# Tuning an antibody against a KTSC domain protein

The target is a KTSC domain-containing protein from Bacteroidota, possibly one domain of a longer chain.

Target sequence: MKNLLFILLFPLLSCQGQDCSKLPATFQSYDQAVELVRSSEFKIDETVNTSKSSWIRGAEYYSCDGITGFFILTTDKQDYIYRDMPVEIWDGFKNADSFGSYYNSHIKGKWLMEL

Starting antibody Fv, heavy and light variable domains: VH: QVQLQQSGAELVKPGASVKLSCKASGYTFTSYFMYWVKQRPGQGLEWIGEIIPAPGLTNFNEKFKSKATLTVDKSSSTAYMQLSSLTSEDSAVYYCTREGYVDYWGQGTLVTVSA VL: DIQMTQSPASLSVSVGETVTITCRASENLDGAVAWYQQKQGKSPQLLVYADKTLADGVPSRFSGSGSGTQYSLKINSLQSEDFGSYYCQHYDDEFPTFGGGTKLEIK

The predicted pose of the binder on its target:
């Protein structure tokens, strides 16, 4: 009788998120959109360290095609989700000296997700 | 051409409520934040709060959190601000604006609170 | 909350002079300062955003400058139509804040 060595797989932890091409064309709420986007697999899946910001607690970008994508901004109060945001705008955000200034100048109010 | 058309002047008694309107045209109403700003006679500008029209999410300057209520009617592209429990300190011109650095201002609504 | 301290509160100057209005932020800002002009009885109008970018149609005699906590609006060769009130504003935080204003009177 053997013992399989197994394995301990720590597997992965990984969830196998669903492919981003299977996301619905419309969402029922911002909470649903955030949950589905965060749990899906994307071609671009990036976050930045926002510890230098006084009010932005997280910033995430998810692109299925590498051209446009979802942007999620996390504050103490809530998440904000944007869609169809160009990857160039995300690249600018990642490299900005002030995340708050960049967001308010280039992102806020421009790709708001409609329900 | 973007326009923010505000409702007419109000003369009201202390303790009453008033509802101000701001009708937007020339842009996609649900794509931009709507802001409200207070200006007392001969004084500076105070930010009251904001509303994101698509989900109806609001944020307030803490000073105004119990004073103002922000709503929208997406079908008429109109934003509303209700001011409650009016006092003489609420006598001012109130502006609706689009964006955090303000590229468009309504013409302002004068509210006069008089016994 | 980031506070904006604007000075001076008022100025009386002659046409043709150069004027500088300053704002001090309580925290460092970057690219997040705007300036507005308000004529008596009118809505404020945007002059400058992103510290130094002139809004469309604003004459080149206006300029914004600054970094960190110190910001200025400069008006070269003042014209008679430049009288009114001027406000700085930051939008680096979740909630924008205005400076106290500067009333510019023509002598």
């Amino acid at each position: 009788m053997k013992n399989l060595l197994f394995i301990l797989l720590f597997p992965l932890l990984s969830c196998q998120g669903q492919d981003c091409s299977k996301l619905p064309a419309t969402f029922q709420s911002y909470d649903q959109a955030v949950e589905l986007v965060r749990s899906s697999e994307f071609k671009i899946d990036e976050t930045v360290n926002t510890s230098k910001s006084s009010w932005i607690r997280g910033a995430e970008y998810y692109s299925c095609d590498g051209i446009t994508g979802f942007f999620i901004l996390t504050t103490d109060k809530q998440d904000y989700i944007y869609r169809d945001m160009p990857v160039e705008i995300w690249d600018g955000f990642k490299n900005a000296d002030s995340f708050g200034s960049y967001y308010n100048s280039h992102i806020k109010g421009k790709w708001l997700m409609e329900l | 051409q973007v326009q923010l058309q505000q409702s007419g002047a109000e003369l009201v008694k202390p303790g009453a409520s008033v509802k101000l309107s701001c009708k937007a045209s020339g842009y996609t109403f649900t794509s931009y934040f709507m802001y409200w700003v207070k200006q007392r006679p001969g004084q500076g500008l105070e930010w009251i709060g904001e509303i994101i029209p698509a989900p109806g999410l609001t944020n307030f300057n803490e000073k105004f959190k119990s004073k103002a209520t922000l709503t929208v009617d997406k079908s008429s592209s109109t934003a509303y601000m209700q001011l409650s429990s009016l006092t003489s300190e609420d006598s001012a011109v109130y502006y609706c604006t689009r964006e955090g650095y303000v590229d468009y201002w309504g013409q302002g609504t004068l509210v006069t609170v008089s016994a | 909350d980031i506070q904006m301290t604007q000075s001076p509160a008022s100025l009386s100057v002659s046409v043709g002079e150069t004027v500088t209005i300053t704002c001090r932020a309580s925290e460092n800002l970057d690219g997040a300062v705007a300036w507005y002009q308000q004529k008596q009885g009118k809505s404020p109008q945007l002059l400058v955003y992103a510290d130094k970018t002139l809004a469309d149609g604003v004459p080149s005699r206006f300029s914004g400058s600054g970094s960190g906590t110190q910001y200025s609006l400069k008006i070269n060769s003042l014209q008679s139509e430049d009288f009114g009130s001027y406000y700085c504003q930051h939008y680096d935080d979740e909630f924008p804040t205005f400076g106290g204003g500067t009333k510019l009177e023509i002598k």

The target's site spans helices, strands and loops, mixing aromatic residues (Y30, W55, Y80) with polar and charged ones (S101, N104, K108, E114). Numbering runs sequentially along each chain. All structures and outcomes here are computed, not measured. Each design mutates the parent sequence, meaning the best so far.

## Design 1

Heavy-chain E50 forms a salt bridge with target K108, and heavy-chain I52 rests against target Y80 and L112. Does E50→D + I52→L raise, lower or preserve predicted binding?

It lowers it, leaving no reliable pose. The shorter aspartate may fail to reach the lysine, though this pair cannot separate the mutations.

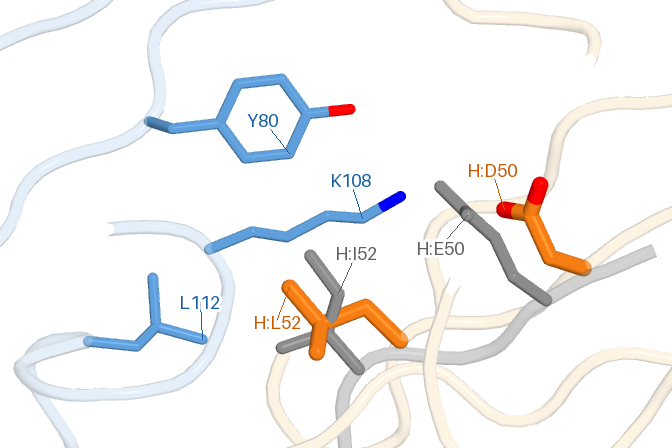
Heavy-chain E50→D + I52→L near target Y80, K108 and L112, with old side chains gray, new ones orange and target residues blue. Dashes in these pictures mark polar contacts in a single prediction; the discussion ignores those that don't recur across predictions.

## Design 2

Heavy-chain I52 meets target Y80 and L112, while light-chain D93 hydrogen-bonds through its backbone to target N104. What is your call on I52→K + D93→S: keep, cut or indifferent?

Indifferent; predicted binding is flat, so the parent sequence stays. Lysine lies against target L112 and bonds to the backbone of target G109. Serine retains the backbone bond, which needs no particular side chain.

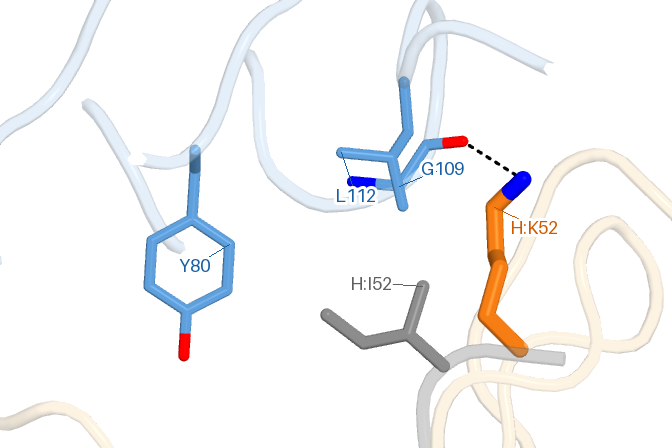
Heavy-chain I52→K near target Y80, G109 and L112.

## Design 3

Heavy-chain T28 grazes target E114, and heavy-chain F33 covers target K108, G109 and L112. Is T28→I + F33→R expected to bind worse?

Yes, worse, with no dependable pose. Arginine beside the target lysine may cause repulsion, but either mutation could be responsible.

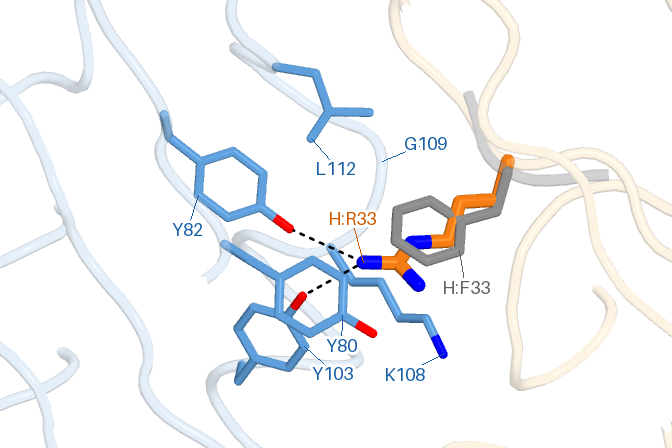
Heavy-chain F33→R near target K108, G109 and L112.

## Design 4

Heavy-chain F33→P removes that aromatic cover from target K108, G109 and L112. Does predicted binding rise, fall or hold?

It holds. Proline keeps the K108 contact, while heavy-chain P55 and L57 pick up target L112 and Y80 respectively, perhaps compensating. The mutation is not retained.

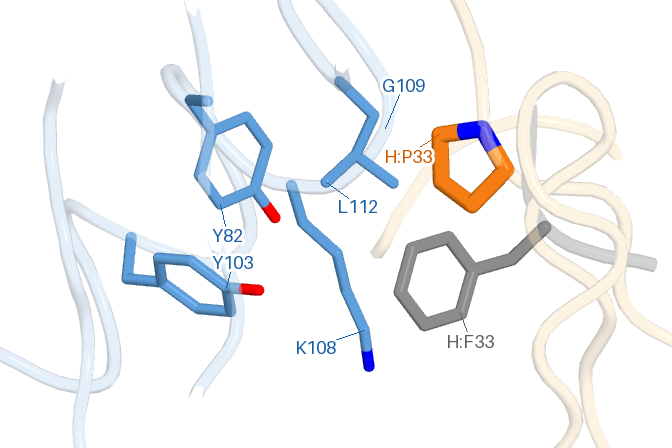
Heavy-chain F33→P near target K108, G109 and L112.

## Design 5

Heavy-chain T30 hydrogen-bonds to target E114, and light-chain D92 to target W55, S98 and S101. Would you keep, cut or shrug at T30→V + D92→L?

Cut; predicted binding worsens and the pose is uncertain. Neither new side chain can hydrogen-bond, which may suit these polar partners poorly.

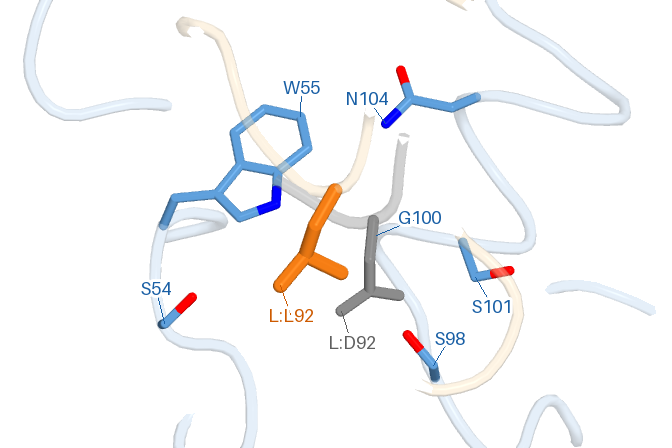
Light-chain D92→L near target W55, S98 and S101.

## Design 6

Heavy-chain Y32 skims target G109 and L112, and heavy-chain L57 just reaches target Q78. Is Y32→S + L57→F predicted to bind worse?

No, better, and both join the parent sequence. Serine remains peripheral, phenylalanine settles against target Y30 and Q78, and heavy-chain T58 gains a backbone bond to target K77. Aromatic packing is a plausible reason, though neither mutation is tested alone.

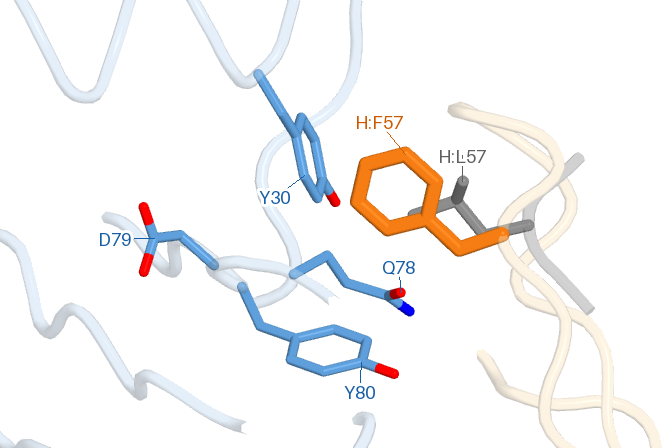
Heavy-chain L57→F near target Y30, Q78 and Y80.

## Design 7

Light-chain D92 hydrogen-bonds to target S98. Does D92→E raise, lower or preserve computed binding?

It preserves it, and the parent sequence stands. The longer acid makes the same bond. A salt bridge appears between heavy-chain E99 and target K110, without evident benefit.

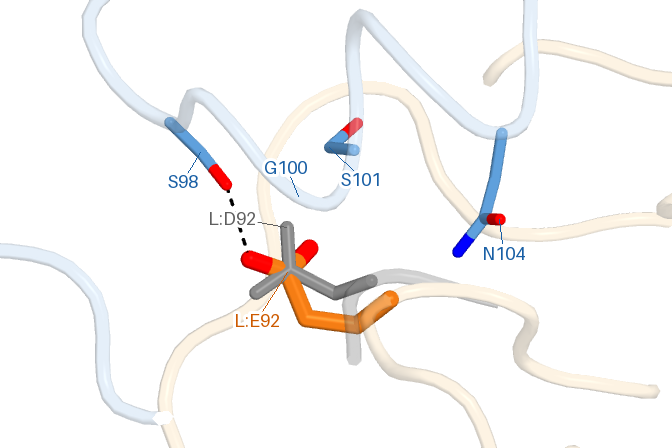
Light-chain D92→E near target S98 and S101.

## Design 8

Heavy-chain S32 brushes target G109 and L112, as heavy-chain A54 does target M113 and L115. For S32→Y + A54→W, is it keep, cut or indifferent?

Indifferent; modelled binding is level, and neither carries forward. Tyrosine meets target G109 and tryptophan meets target Y30 and L115, but heavy-chain I52 loses target Y80, possibly offsetting the gains.

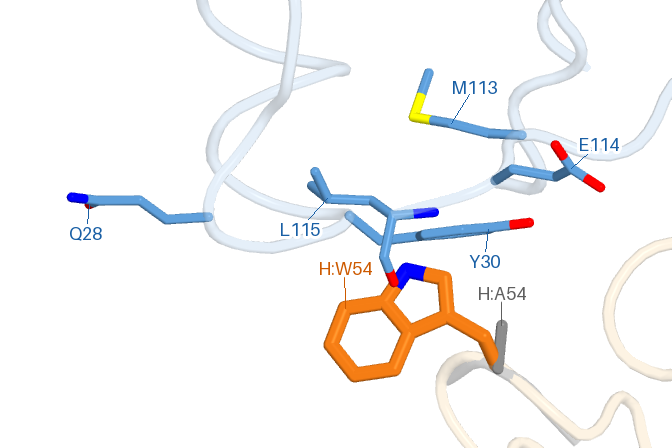
Heavy-chain A54→W near target Y30, M113 and L115.

## Design 9

Heavy-chain E50 pairs with target K108. Light-chain D30 contacts target S98 and S101 but sits near the like-charged target D97. Is E50→M + D30→Y expected to bind worse?

Yes, far worse, with no credible pose. Losing the salt bridge may outweigh any relief from repulsion, or the tyrosine may not fit.

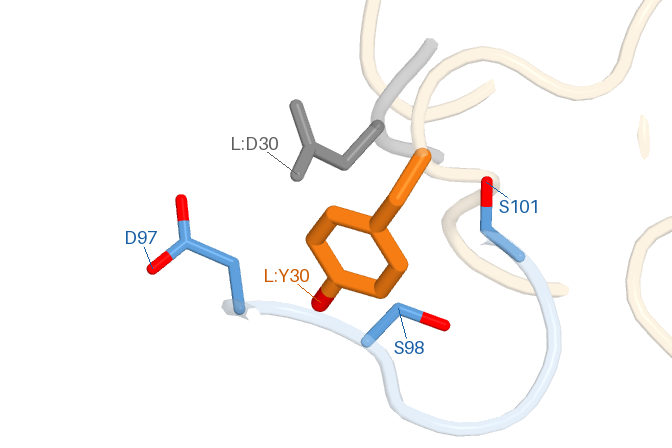
Light-chain D30→Y near target D97, S98 and S101.

## Design 10

Heavy-chain I52 lies against target Y80 and L112. Does I52→L alone strengthen, weaken or preserve predicted binding?

It strengthens it and enters the parent sequence. Leucine still meets target Y80, and no added contact explains the gain. This points toward heavy-chain E50→D as the problem in design 1, although the background differs.

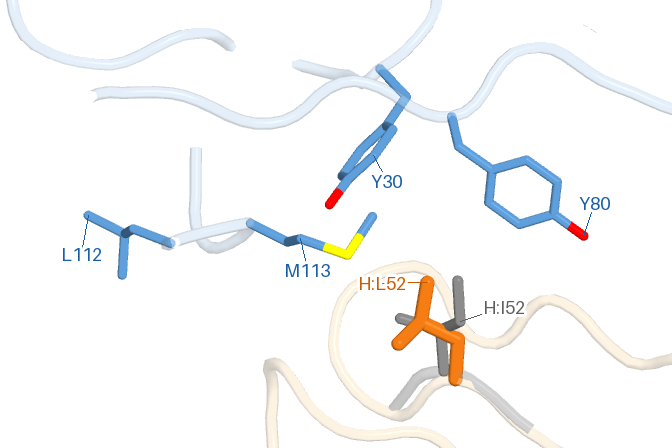
Heavy-chain I52→L near target Y30, Y80 and L112.

## Design 11

Heavy-chain F57 contacts target Y30, Q78 and Y80, and light-chain D92 bonds to target S98 and S101. Is F57→W + D92→N one to keep, cut or shrug at?

Cut; predicted binding worsens. Asparagine retains the S98 bond, but tryptophan loses target Q78 and heavy-chain L52 loses target Y80. The larger ring may disturb its neighbors, though asparagine could contribute.

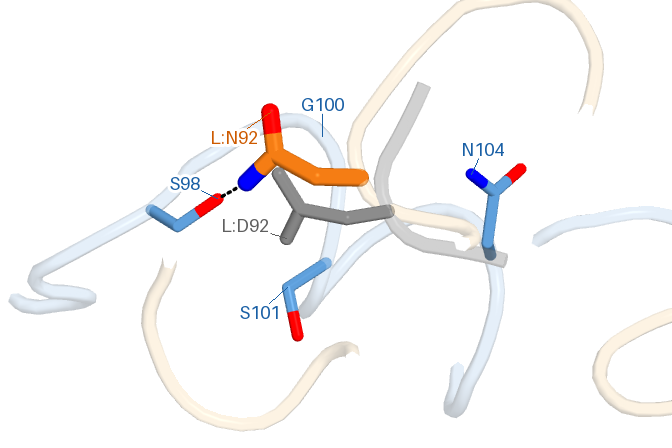
Light-chain D92→N near target S98 and S101.

## Design 12

Heavy-chain S32 grazes target G109, and heavy-chain E99 leans on target K108 and G109. Is S32→Y + E99→I predicted to bind worse?

No, about equally, so the parent sequence stays. Tyrosine makes only glancing contact and isoleucine none that lasts, suggesting this glutamate is dispensable.

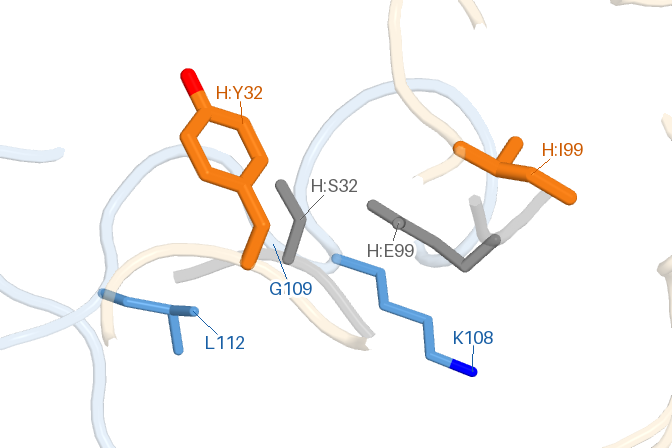
Heavy-chain S32→Y + E99→I near target K108, G109 and L112.

## Design 13

Heavy-chain F33 now rests on target Y80 and K108, while light-chain G31 skims target S101 and S105. Does F33→R + G31→A raise, lower or preserve predicted binding?

It lowers it sharply, and no reliable pose emerges. Charge repulsion would fit both arginine designs and the tolerated proline, but arginine is never tested alone, and replacing glycine may strain the loop.

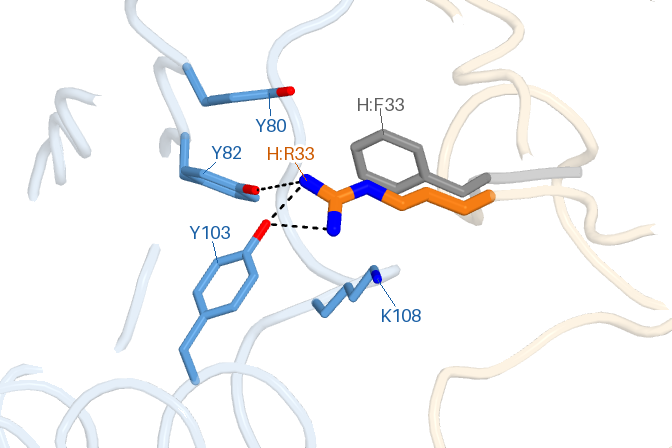
Heavy-chain F33→R near target Y80 and K108.

## Design 14

Heavy-chain N59 hydrogen-bonds to target Y80, and light-chain D92 to target S98 and S101. What is your call on N59→A + D92→S: keep, cut or indifferent?

Keep; predicted binding improves, and both enter the parent sequence. Neither new residue makes firm contact, but heavy-chain T58 gains bonds to target K77 and Q78. Smaller side chains may let the loops settle more favorably.

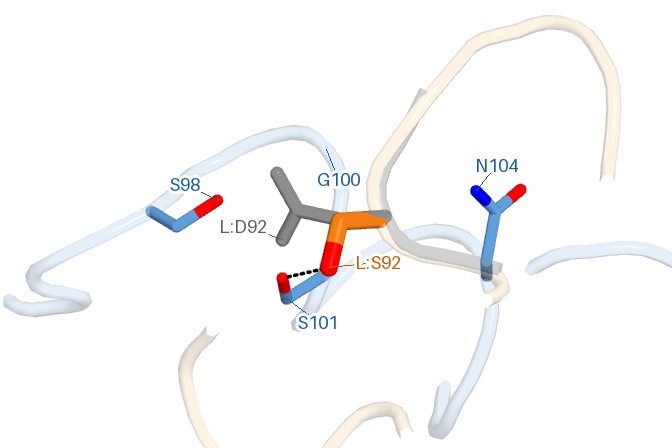
Light-chain D92→S near target S98, S101 and N104.

## Design 15

Light-chain V33 has no lasting target contact. Is V33→L expected to bind worse?

No, about equally, and valine stays. Leucine also remains off the interface, which probably explains the tolerance.

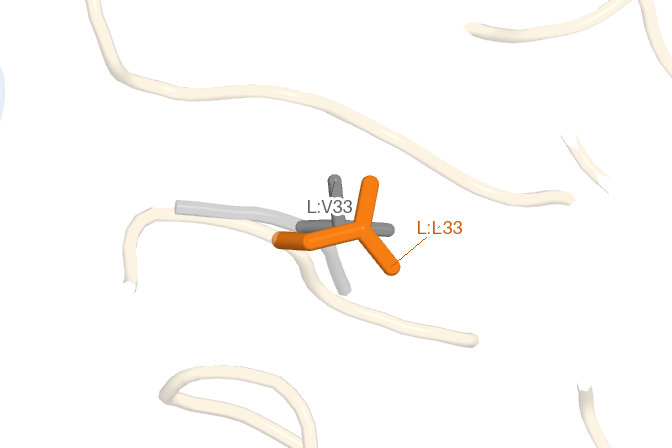
Light-chain V33→L, with no target residue close enough to draw.

## Design 16

Light-chain A32 sits against target S101, while light-chain D51 lacks a stable target partner. With A32→S + D51→A, does modelled binding rise, fall or hold?

It falls. Serine hydrogen-bonds to target S101, yet heavy-chain L52 and F57 both lose target Y30. The new bond may not repay the lost packing.

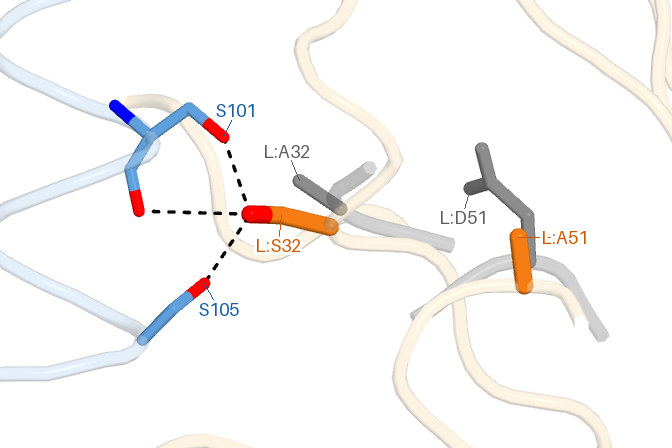
Light-chain A32→S + D51→A near target S101 and S105.

## Design 17

Light-chain A32 touches target S101, and light-chain E94 lies along target W55. Would you keep, cut or shrug at A32→S + E94→G?

Cut; predicted binding is far worse. Both contacts fade, the pose shifts, and heavy-chain E50 loses its salt bridge to target K108. Glycine may remove a support that orients the antibody, though its effect is not isolated.

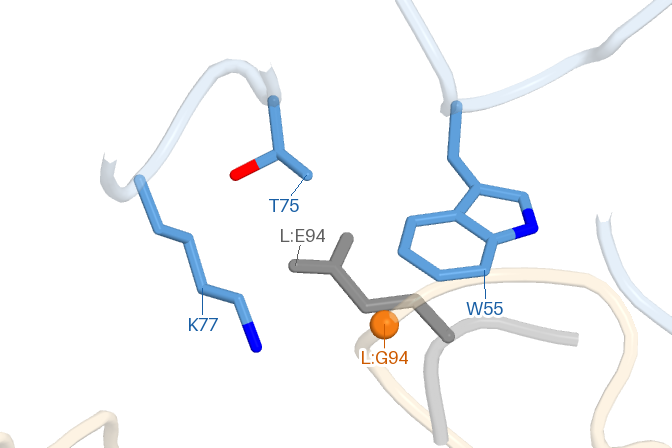
Light-chain E94→G near target W55, T75 and K77.

## Design 18

Heavy-chain A59 makes no persistent target contact, and light-chain A32 meets target S101. Is A59→N + A32→S predicted to bind worse?

Yes, worse. Asparagine bonds to target Y80 and serine to target S101, but heavy-chain L52 loses target Y30 and L112. Again, added hydrogen bonds may come at the expense of packing.

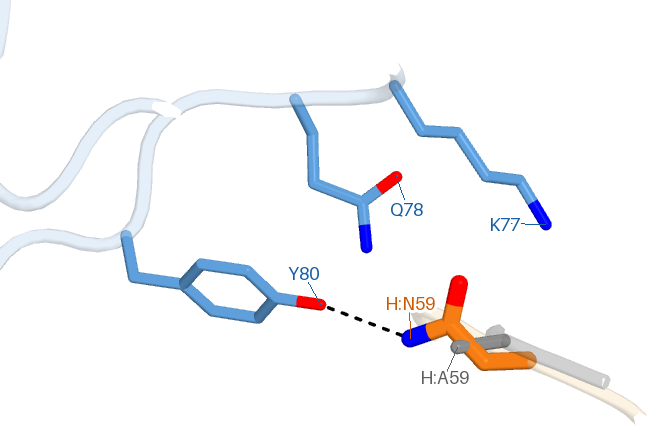
Heavy-chain A59→N near target K77, Q78 and Y80.

## What this target wants

Design 14 is the best overall, with far better predicted binding than the start and a moderately confident interface. It carries heavy-chain Y32→S + I52→L + L57→F + N59→A and light-chain D92→S.

Final sequence: VH: QVQLQQSGAELVKPGASVKLSCKASGYTFTSSFMYWVKQRPGQGLEWIGEILPAPGFTAFNEKFKSKATLTVDKSSSTAYMQLSSLTSEDSAVYYCTREGYVDYWGQGTLVTVSA VL: DIQMTQSPASLSVSVGETVTITCRASENLDGAVAWYQQKQGKSPQLLVYADKTLADGVPSRFSGSGSGTQYSLKINSLQSEDFGSYYCQHYSDEFPTFGGGTKLEIK

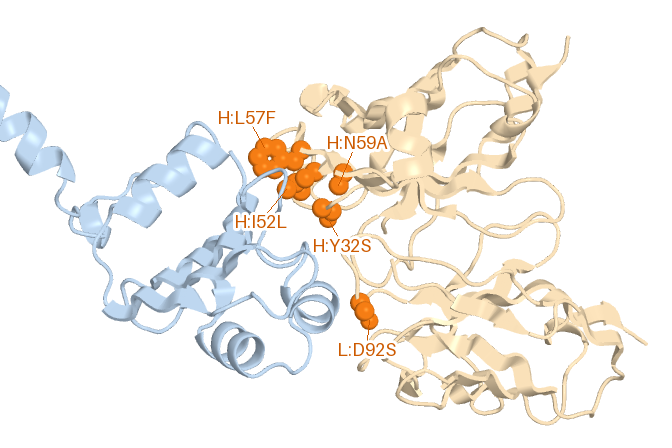
The final complex, with the target pale blue, the antibody pale orange and mutated side chains as orange spheres.

The predictions favor a fitted hydrophobic patch over target Y30 and Y80, built from heavy-chain L52, P55 and F57. They also favor keeping heavy-chain E50 and Y35 bonded to target K108, with an uncharged neighbor at heavy-chain position 33. Small residues at heavy-chain 59 and light-chain 92 do well together, with heavy-chain T58 bonding to target K77 and Q78.

On the light-chain side, the favored arrangement has a small, nonpolar A32 against target S101, the long E94 side chain against target W55, and backbone bonds from Y91 and D93 to target N104.

The predictions discourage replacing heavy-chain E50 or introducing heavy-chain R33 or W57, or light-chain S32, L92 or G94, although each warning comes from paired mutations. Overall, they favor preserving the packing and the salt bridge to target K108 over adding hydrogen bonds.